A lysine stands out on one helix of the target, a RES domain-containing protein from Acinetobacter. It offers a binder both a charged tip for hydrogen bonding and a hydrocarbon stem for packing.

Target sequence: MTYCCSNCFNDSQIKKYISNKCHDEEVSRCSFCSSNGVQLIEASLLFEYFEVLVKALDQSDDGRELKDSLQYYFSVFNNQIYDKETLVKSIFKNNLEYLNYKYIFSYSQLYDQDWESFKEEVVKKNRFFPQTPIYKDIFSKGDGSKVFFELTETLLATYGNGDILYRARISEKLLQQDDMGKPPYEIASIGRANPIGITYLYLANNQETCIAEVRPSKGEKVCIGSFKPVKQIKFLDLTQPREKATFLLFNGEDLINSLNYIALLEKFANELSLPVIPSRSHLDYIPTQFICEFFKVICGYAGVIFNSSFGMGVNIVLFNDEDVICEDVKHYQVAKITHEKKLL

Starting minibinder, 89 residues: MSDKKVRLLALDNGDSTYLKVVPAVDANGNIAKDSPTARIDKDTTEEDIEEILEEIEEFLEENLGDDPDFDLEETMEQVEEKLEEILNQ

Folding the sequences together gives this model.
């Protein structure tokens, strides 16, 4: 018998199954990921979940080994596992014929060209009534919109009581709690998520990240507001879409579509995470502004979480600042700035 | 080797539970690619449950009905039991 733990896997449904199956078991050390204080499950009990994933793939000599296909398409394994081959053999121990084949996703018509065409359209052709396939299929409630929405629901993150979010502002004034909210619509700057005239609240999950985003010079004064949710707030978490999604909810054509839509979400997440630098055109923000409004209005999310380009934390865009309250403001002066450089 | 013709999975996501019906093989003996999936939440009615059961039964009859070793009635009893477990949690 070969045992693994919840930390071996990224998929939320597999993690839930392990936790539910093992909630009464004593904690131990996992031999696959070296996690301590975890409950263990016999790996073969996970076969039926992995069987569902393999169904999305076709057998092909041009494909990848089973362990590599599962990781490449679904990011199902934690990247710290030393021996994925033994783990996969253990999961499939009563169905070892699956290991005799190579696998490929035969329908990987990624939306690369369609994504670029959509961006070009909303930037310089038709911003309000696009005609591209992505718009017709997903954003105008086409045949793909249900699967796309259900896929994004697998990426929900909730912030609530006990969580703290941060916003920095450069100011010579000692700003107070009432000053730390989003600006009036007349003077709000265009951002990665908000168009001119529409204001969102930009936050970070730590102080270092929010300071880095405003890029203060030495000697400038910075006010940092600490914000707490007034209720449970549902965000779309785009920090690691393929790793955080679950594909187990889908079947047949919907599963095929979900693999193509996760690739689209990865492109969107990457563009949100690109650094804001003076040489970038504000035109580059139009597609991300379009999609953020889709998530706000059509999907009903309170905001979006994405990776910070300046730190190891995350940025959070909150569409309605009434969902948080600024509890405290601390005032700082920038004493030292350091830069890390890498030879090209 | 497992000789089950159909596996049943309950998958929780948010406020919904998904019942996935997973045949091992299709009518030709190949790995089955279709797995009907029903969404159950607090708004699911008895009429919705009846439609879910009818759709699952129709699928299983179309894909496994010609298999002499497949027992549709026994499998539908298992589906109903699993669905009752979901509704009572």
């Amino acid at each position: 018998m070969t045992y693994c733990c919840s930390n071996c896997f990224n998929d939320s449904q597999i993690k839930k199954y392990i936790s539910n199956k093992c909630h009464d078991e004593e904690v131990s050390r996992c031999s696959f990921c070296s996690s301590n204080g975890v409950q263990l499950i016999e790996a073969s009990l996970l076969f039926e979940y992995f069987e569902v994933l393999v169904k999305a793939l076709d057998q092909s000599d041009d494909g990848r080994e089973l362990k590599d296909s599962l990781q490449y398409y679904f990011s199902v394994f934690n990247n710290q596992i030393y021996d994925k081959e033994t783990l996969v053999k253990s999961i499939f121990k009563n169905n070892l014929e699956y290991l005799n084949y190579k696998y490929i996703f035969s329908y990987s018509q990624l939306y690369d060209q369609d994504w670029e065409s959509f961006k070009e359209e909303v930037v310089k052709k038709n911003r309000f009534f696009p005609q591209t396939p992505i718009y017709k299929d997903i954003f105008s409630k086409g045949d793909g919109s249900k699967v796309f929405f259900e896929l994004t629901e697998t990426l929900l993150a909730t912030y609530g009581n006990g969580d703290i979010l941060y916003r920095a502002r450069i100011s010579e004034k000692l700003l107070q709690q009432d000053d730390m909210g989003k600006p009036p619509y007349e003077i709000a700057s265009i951002g990665r998520a908000n168009p001119i005239g529409i204001t969102y609240l930009y936050l970070a999950n730590n102080q270092e990240t929010c300071i880095a985003e405003v890029r203060p010079s030495k000697g400038e004064k910075v006010c940092i507001g600490s914000f707490k949710p007034v209720k449970q707030i549902k965000f779309l978490d785009l920090t690691q879409p393929r790793e955080k999604a679950t594909f187990l909810l889908f079947n047949g054509e919907d599963l095929i579509n979900s693999l193509n839509y996760i690739a689209l979400l990865e492109k969107f997440a990457n563009e949100l995470s690109l650094p804001v630098i003076p040489s970038r055109s504000h035109l580059d923000y139009i597609p991300t502004q379009f999609i953020c409004e889709f998530f706000k209005v059509i999907c009903g999310y309170a905001g979006v979480i994405f990776n910070s380009s300046f730190g190891m934390g995350v940025n959070i865009v909150l569409f309605n600042d009434e969902d948080v309250i600024c509890e405290d403001v601390k005032h700082y002066q920038v004493a030292k700035i350091t830069h890390e450089k890498k030879l090209l | 080797m497992s000789d089950k013709k159909v596996r049943l999975l309950a998958l929780d996501n948010g406020d919904s539970t998904y019942l996935k019906v997973v045949p091992a093989v299709d009518a030709n003996g190949n790995i089955a690619k279709d797995s009907p999936t029903a969404r159950i939440d607090k708004d699911t009615t008895e009429e919705d449950i009846e439609e879910i059961l009818e759709e699952i039964e129709e699928f299983l009859e179309e894909n496994l009905g010609d298999d002499p070793d497949f027992d549709l009635e026994e499998t539908m009893e298992q589906v109903e039991e699993k669905l009752e477990e979901i509704l009572n949690q």

That lysine, target K55, hydrogen-bonds to the backbone of binder P23 and A32. Binder L11 lies against target Q13, Y49, L248 and L249, while binder K20 hydrogen-bonds to the backbone of target L248 and F250.

All structures and effects described here are computed predictions, not measurements. Each variant introduces substitutions into the reference, the best binder design so far.

## Variant 1

Per the model, binding after V25K and K33W falls below that of the starting reference. Binder loop residue V25 has no steady contact, but K33 forms a salt bridge with target D58 and a hydrogen bond to the L57 backbone. The variant cannot be placed reliably, so contacts do not reveal which substitution is responsible.

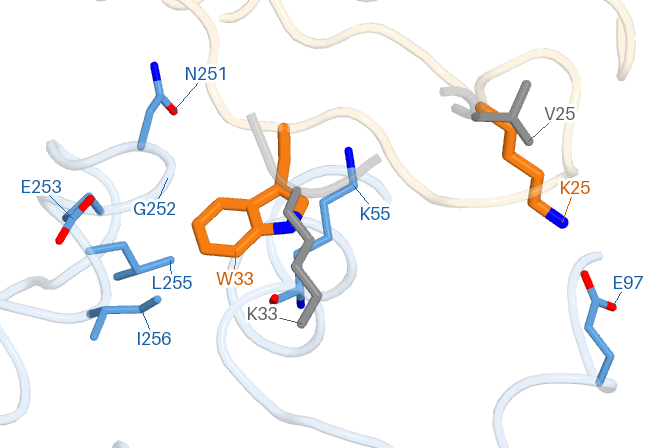
K33W and V25K near target K55, E97 and N251, with old side chains gray, new ones orange and target residues blue. Here and below, any dashes link polar atoms that lie close in one sampled model; the description keeps to bonds found in a majority of the models.

## Variant 2

The D12P, D34Y, N63K variant, modelled with the target, is seemingly a stronger binder. Binder P12 keeps the backbone hydrogen bonds to target Q13 and K16, and helix position 63 remains without steady contact. Where binder D34 grazed target G252, tyrosine packs against N251. The added packing may help, although no substitution is isolated. All three carry forward.

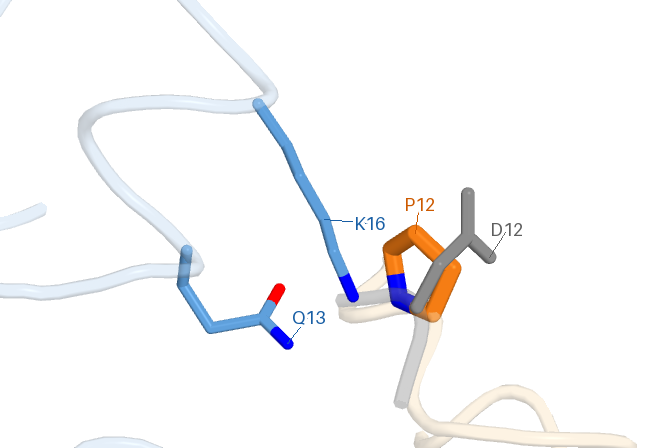
D12P beside target Q13 and K16.

## Variant 3

In the M1S, Y34E, T37F variant, predicted recognition of the target is far poorer than in the reference. Binder S1 gains a backbone hydrogen bond to target N94, and F37 packs against target N251, but E34 loses the tyrosine's contact there. Several contacts appear elsewhere too, so the large decline is not readily explained.

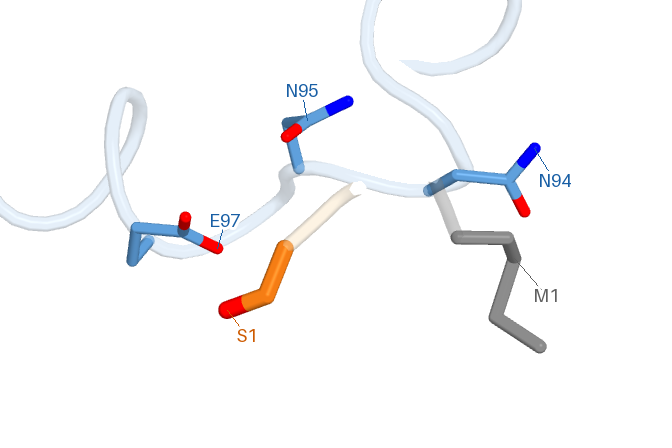
M1S near target N94, N95 and E97, with the old binder laid onto the new pose.

## Variant 4

Computed binding after Y18N and A24S drops sharply. In the reference, binder Y18 on the second strand rests on target L249, while loop residue A24 brushes target E51 and K55. No dependable pose emerges. Losing an aromatic ring against leucine is a plausible cost, though A24S may contribute.

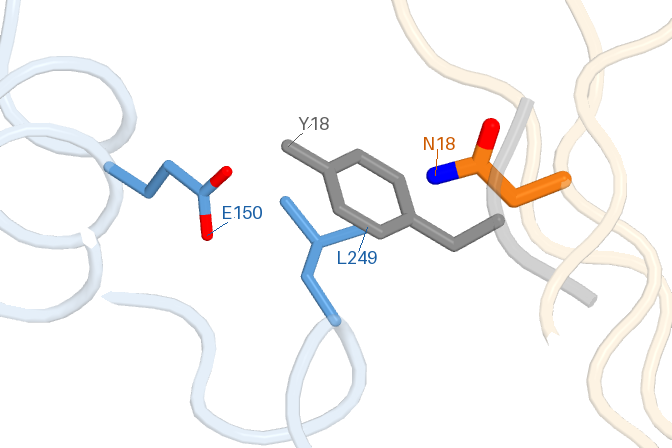
Y18N beside target E150 and L249.

## Variant 5

Modelled in complex, the R7M, L11I, R39Q variant appears a much weaker binder, and its placement is uncertain. Methionine cannot reproduce the salt bridge from binder R7 to target E51. Isoleucine branches closer to the backbone than leucine and may fit poorly between target Y49 and L248. Binder R39 has only marginal contacts to lose.

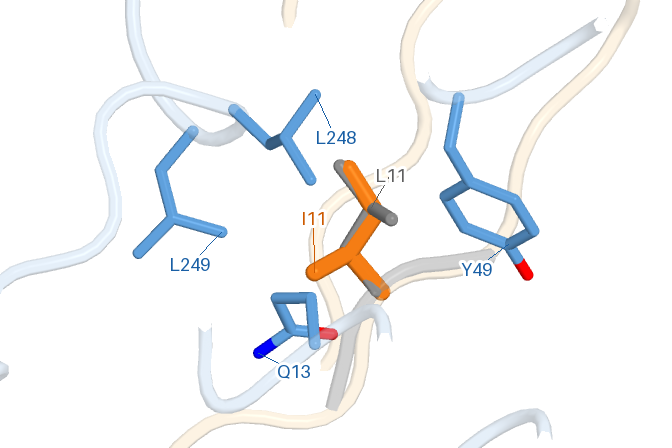
L11I among target Q13, Y49, L248 and L249, with the variant laid onto the reference pose.

## Variant 6

With L11K, P12D and I31S, predicted recognition is far poorer, and no convincing complex forms. L11K brings charge to a largely hydrophobic patch, and I31S shortens a loop side chain that packed against target K55. P12D restores the starting residue. Lost nonpolar packing is a likely cause.

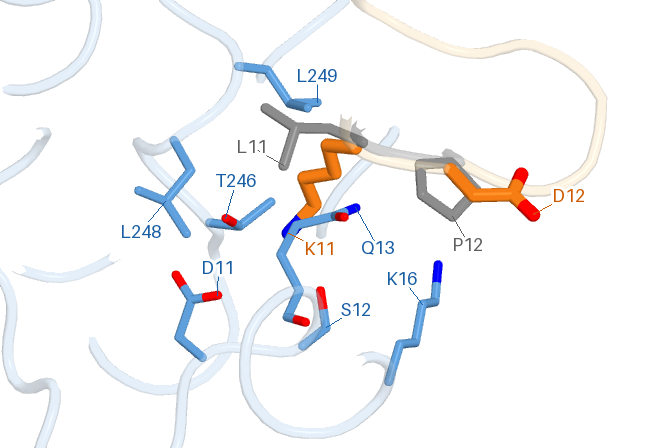
L11K and P12D near target Q13, K16, L248 and L249, with the variant laid onto the reference pose.

## Variant 7

Per the model, binding after L11V, Y18R and K20I moves steeply downward. All three original side chains touch target L249, and isoleucine cannot supply the lysine's hydrogen bonds to the target backbone. With no reliable pose, disruption around this target loop remains an inference.

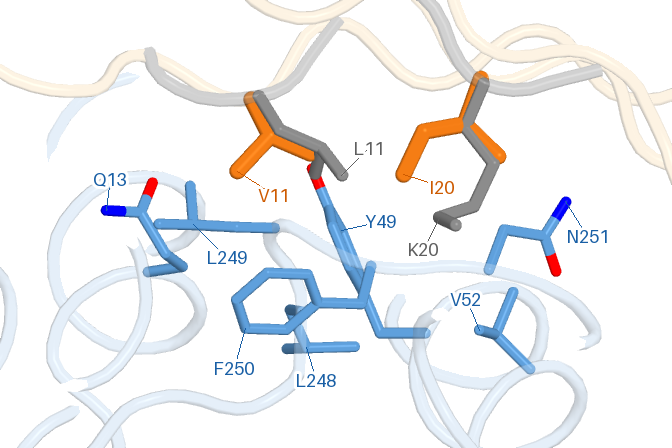
K20I and L11V near target Y49, V52, L248, L249 and F250.

## Variant 8

The modelled M1L, L11V variant is seemingly a much weaker binder, again without a settled pose. Binder M1 has no steady contact, so suspicion falls on position 11. Valine is hydrophobic but shorter than leucine, and may fail to span the patch from target Y49 to L249.

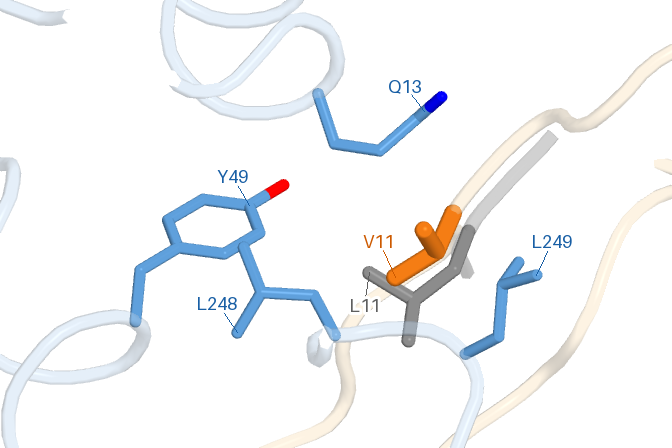
L11V among target Q13, Y49, L248 and L249.

## Variant 9

In the L9F, A32S, R39M variant, computed recognition is far poorer. Binder F9 reaches target Y49 and V52 as well as E48, while positions 32 and 39 lose faint contacts. The pose shifts: binder L11 leaves target Y49 and L248, and binder K20 leaves target V52. The larger ring may gain its contacts at its neighbours' expense.

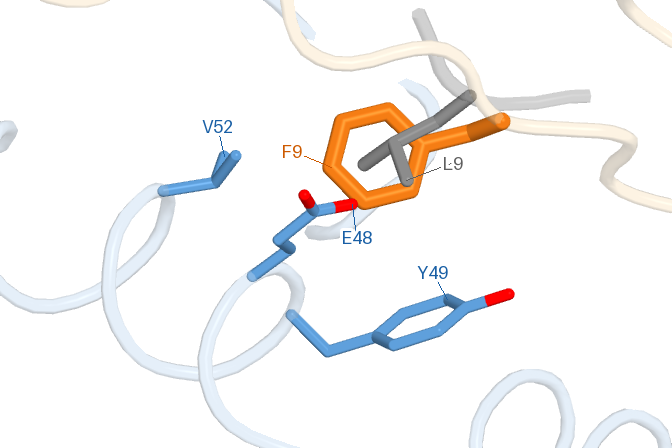
L9F against target E48, Y49 and V52.

## Variant 10

Predicted binding after Y34N and S35F moves upward. Binder S35 only skimmed target N251; F35 makes a backbone hydrogen bond to it and packs against target V52 and K55. Binder N34 trades the tyrosine's packing for a hydrogen bond to the target G252 backbone. Covering the valine and the lysine stem with a ring plausibly helps. Both substitutions enter the reference.

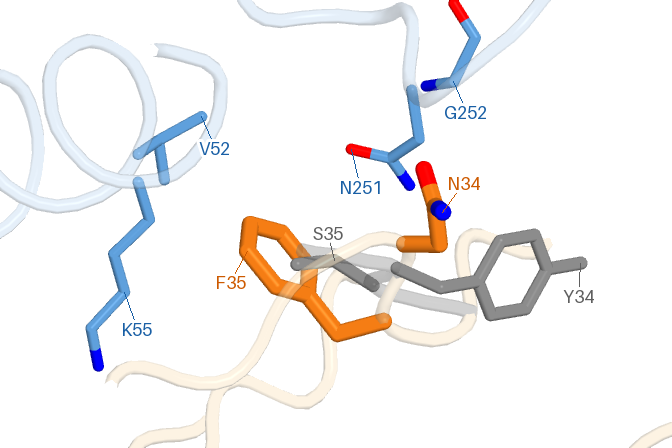
S35F and Y34N near target V52, K55, N251 and G252.

## Variant 11

The N13E, K33R, N34F variant, modelled with the target, appears a weaker binder. Binder E13 leaves target T154 and pairs with K16. Binder R33 keeps the bridge to target D58 and adds Y107, while F34 swaps a hydrogen bond for packing against target G252 and I256. However, binder Y18 and R39 both lose target E150, which may outweigh these gains.

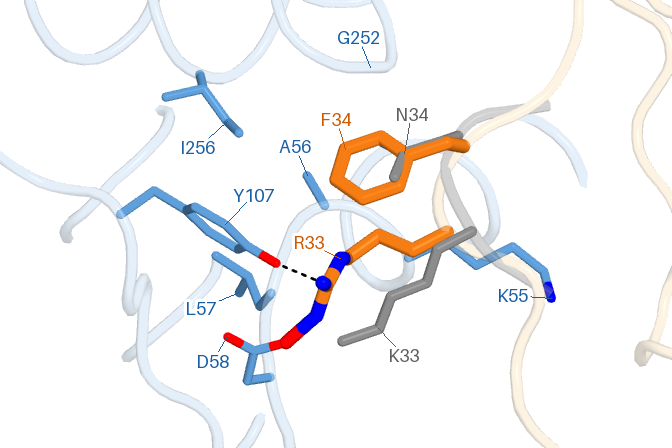
K33R and N34F near target D58, Y107, G252 and I256.

## Variant 12

With Y18R, A32K and K33V, predicted recognition is far poorer. Binder R18 forms a salt bridge with target E150, and K32 takes over the bridge to target D58 that V33 cannot make. The pose shifts, and binder K20 loses its packing against target V52 and L249. The new charge pairs apparently do not compensate.

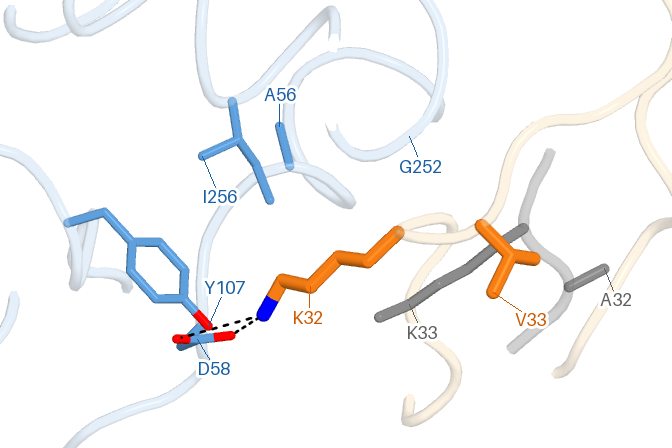
A32K and K33V near target D58, G252 and I256, with the old binder laid onto the new pose.

## Variant 13

Per the model, binding after K33W, N34Y and P36K rises. Binder W33 gives up the bonds to target L57 and D58 and nestles against K55, Q59, Y98, Y101 and Y103, a tyrosine-rich surface suited to an indole ring. Binder Y34 and K36 make only glancing contacts. K33W also appears in unsuccessful variant 1, so its value probably depends on accompanying residues. This variant becomes the reference.

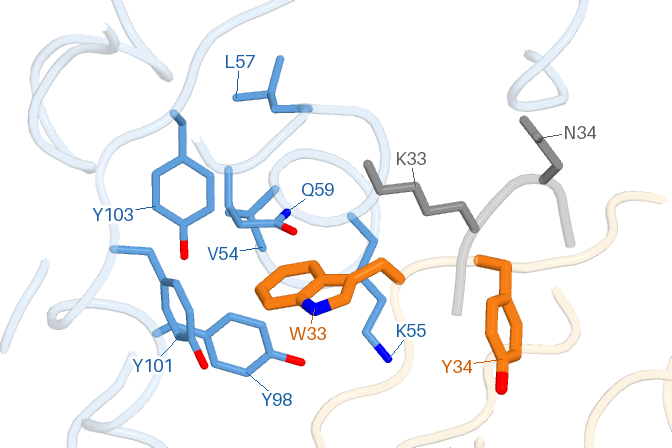
K33W and N34Y near target K55, Q59, Y98, Y101 and Y103.

## Variant 14

The modelled A32P, W33K variant is seemingly a much weaker binder. Binder P32 retains the backbone hydrogen bond to target K55, while K33 exchanges the aromatic packing for a salt bridge with target D58. Lost packing, a proline-constrained loop, or both could account for the decline.

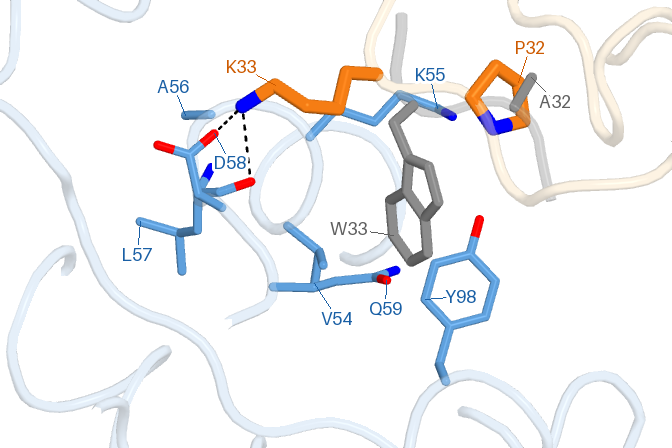
W33K and A32P near target K55, D58, Q59 and Y98.

## Variant 15

In the V22I, W33K, F35L variant, predicted recognition is about equal to that of the reference, which is retained. Binder K33 touches only target Q59, but L35 keeps the phenylalanine's partners and I22 adds target V52. Aliphatic packing may offset the missing tryptophan, a caution against blaming W33K alone in variant 14.

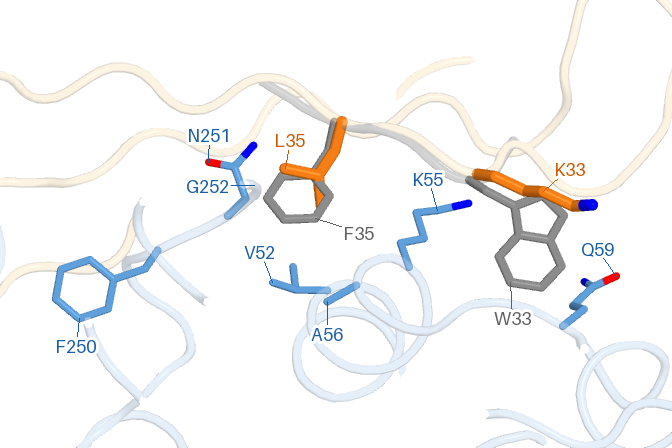
F35L and W33K near target V52, K55, Q59 and N251.

## Variant 16

Computed binding after L11F and K20L falls steeply, leaving no trustworthy pose. Phenylalanine may be too bulky for the patch beside target Y49, and leucine lacks the amino group that bonds to the backbone of target L248 and F250. Either change could be responsible.

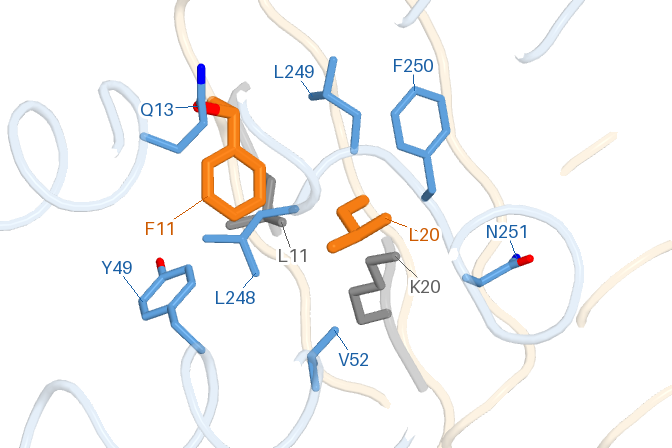
L11F and K20L near target Y49, V52, L248, L249 and F250.

## Variant 17

Modelled in complex, the P12N, D48E variant appears a much weaker binder. Binder N12 keeps the backbone hydrogen bond to target Q13, and helix position 48 has no steady contact before or after. Binder W33 loses target Y101, but such small changes hardly explain the result.

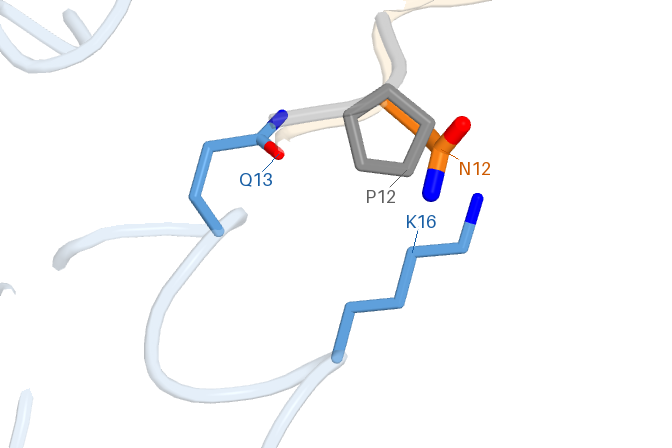
P12N beside target Q13 and K16.

## The resulting design

The best design is variant 13, which differs from the start by D12P, K33W, D34Y, S35F, P36K and N63K. Its predicted binding is far better than the starting design's, and its interface is modelled with confidence.

Final sequence: MSDKKVRLLALPNGDSTYLKVVPAVDANGNIAWYFKTARIDKDTTEEDIEEILEEIEEFLEEKLGDDPDFDLEETMEQVEEKLEEILNQ

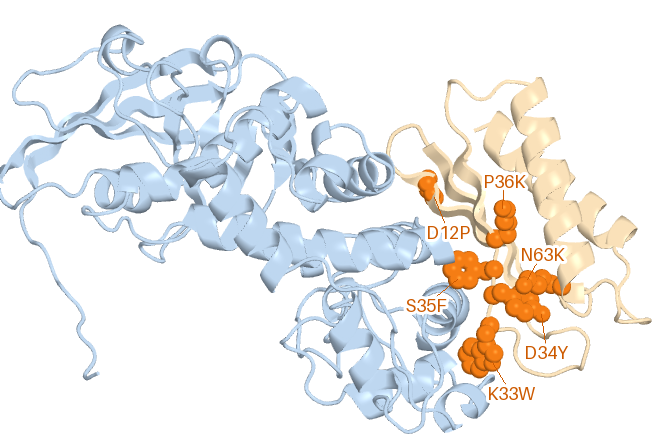
The final complex, with the target pale blue, the binder pale orange and side chains that differ from the start as orange spheres.

On the binder's strands, the predictions favor leucine at 11 against target Y49, L248 and L249, tyrosine at 18 on target L249, and lysine at 20 to bond with the backbone of target L248 and F250. Every variant altering these positions fares far worse, though none changes one alone. Arginines at binder 7 and 39 complement target E51 and E150, and proline is the preferred choice at binder 12, for reasons the contacts leave unclear.

In the binder's loop, the predictions favor hydrophobic side chains around target K55: tryptophan at 33 facing the target's tyrosines, and phenylalanine at 35 over target V52. The combination of binder I22, K33 and L35 is a comparable alternative. The models argue against resizing or charging binder position 11, and against adding bulk or salt bridges at the cost of the strands' existing contacts.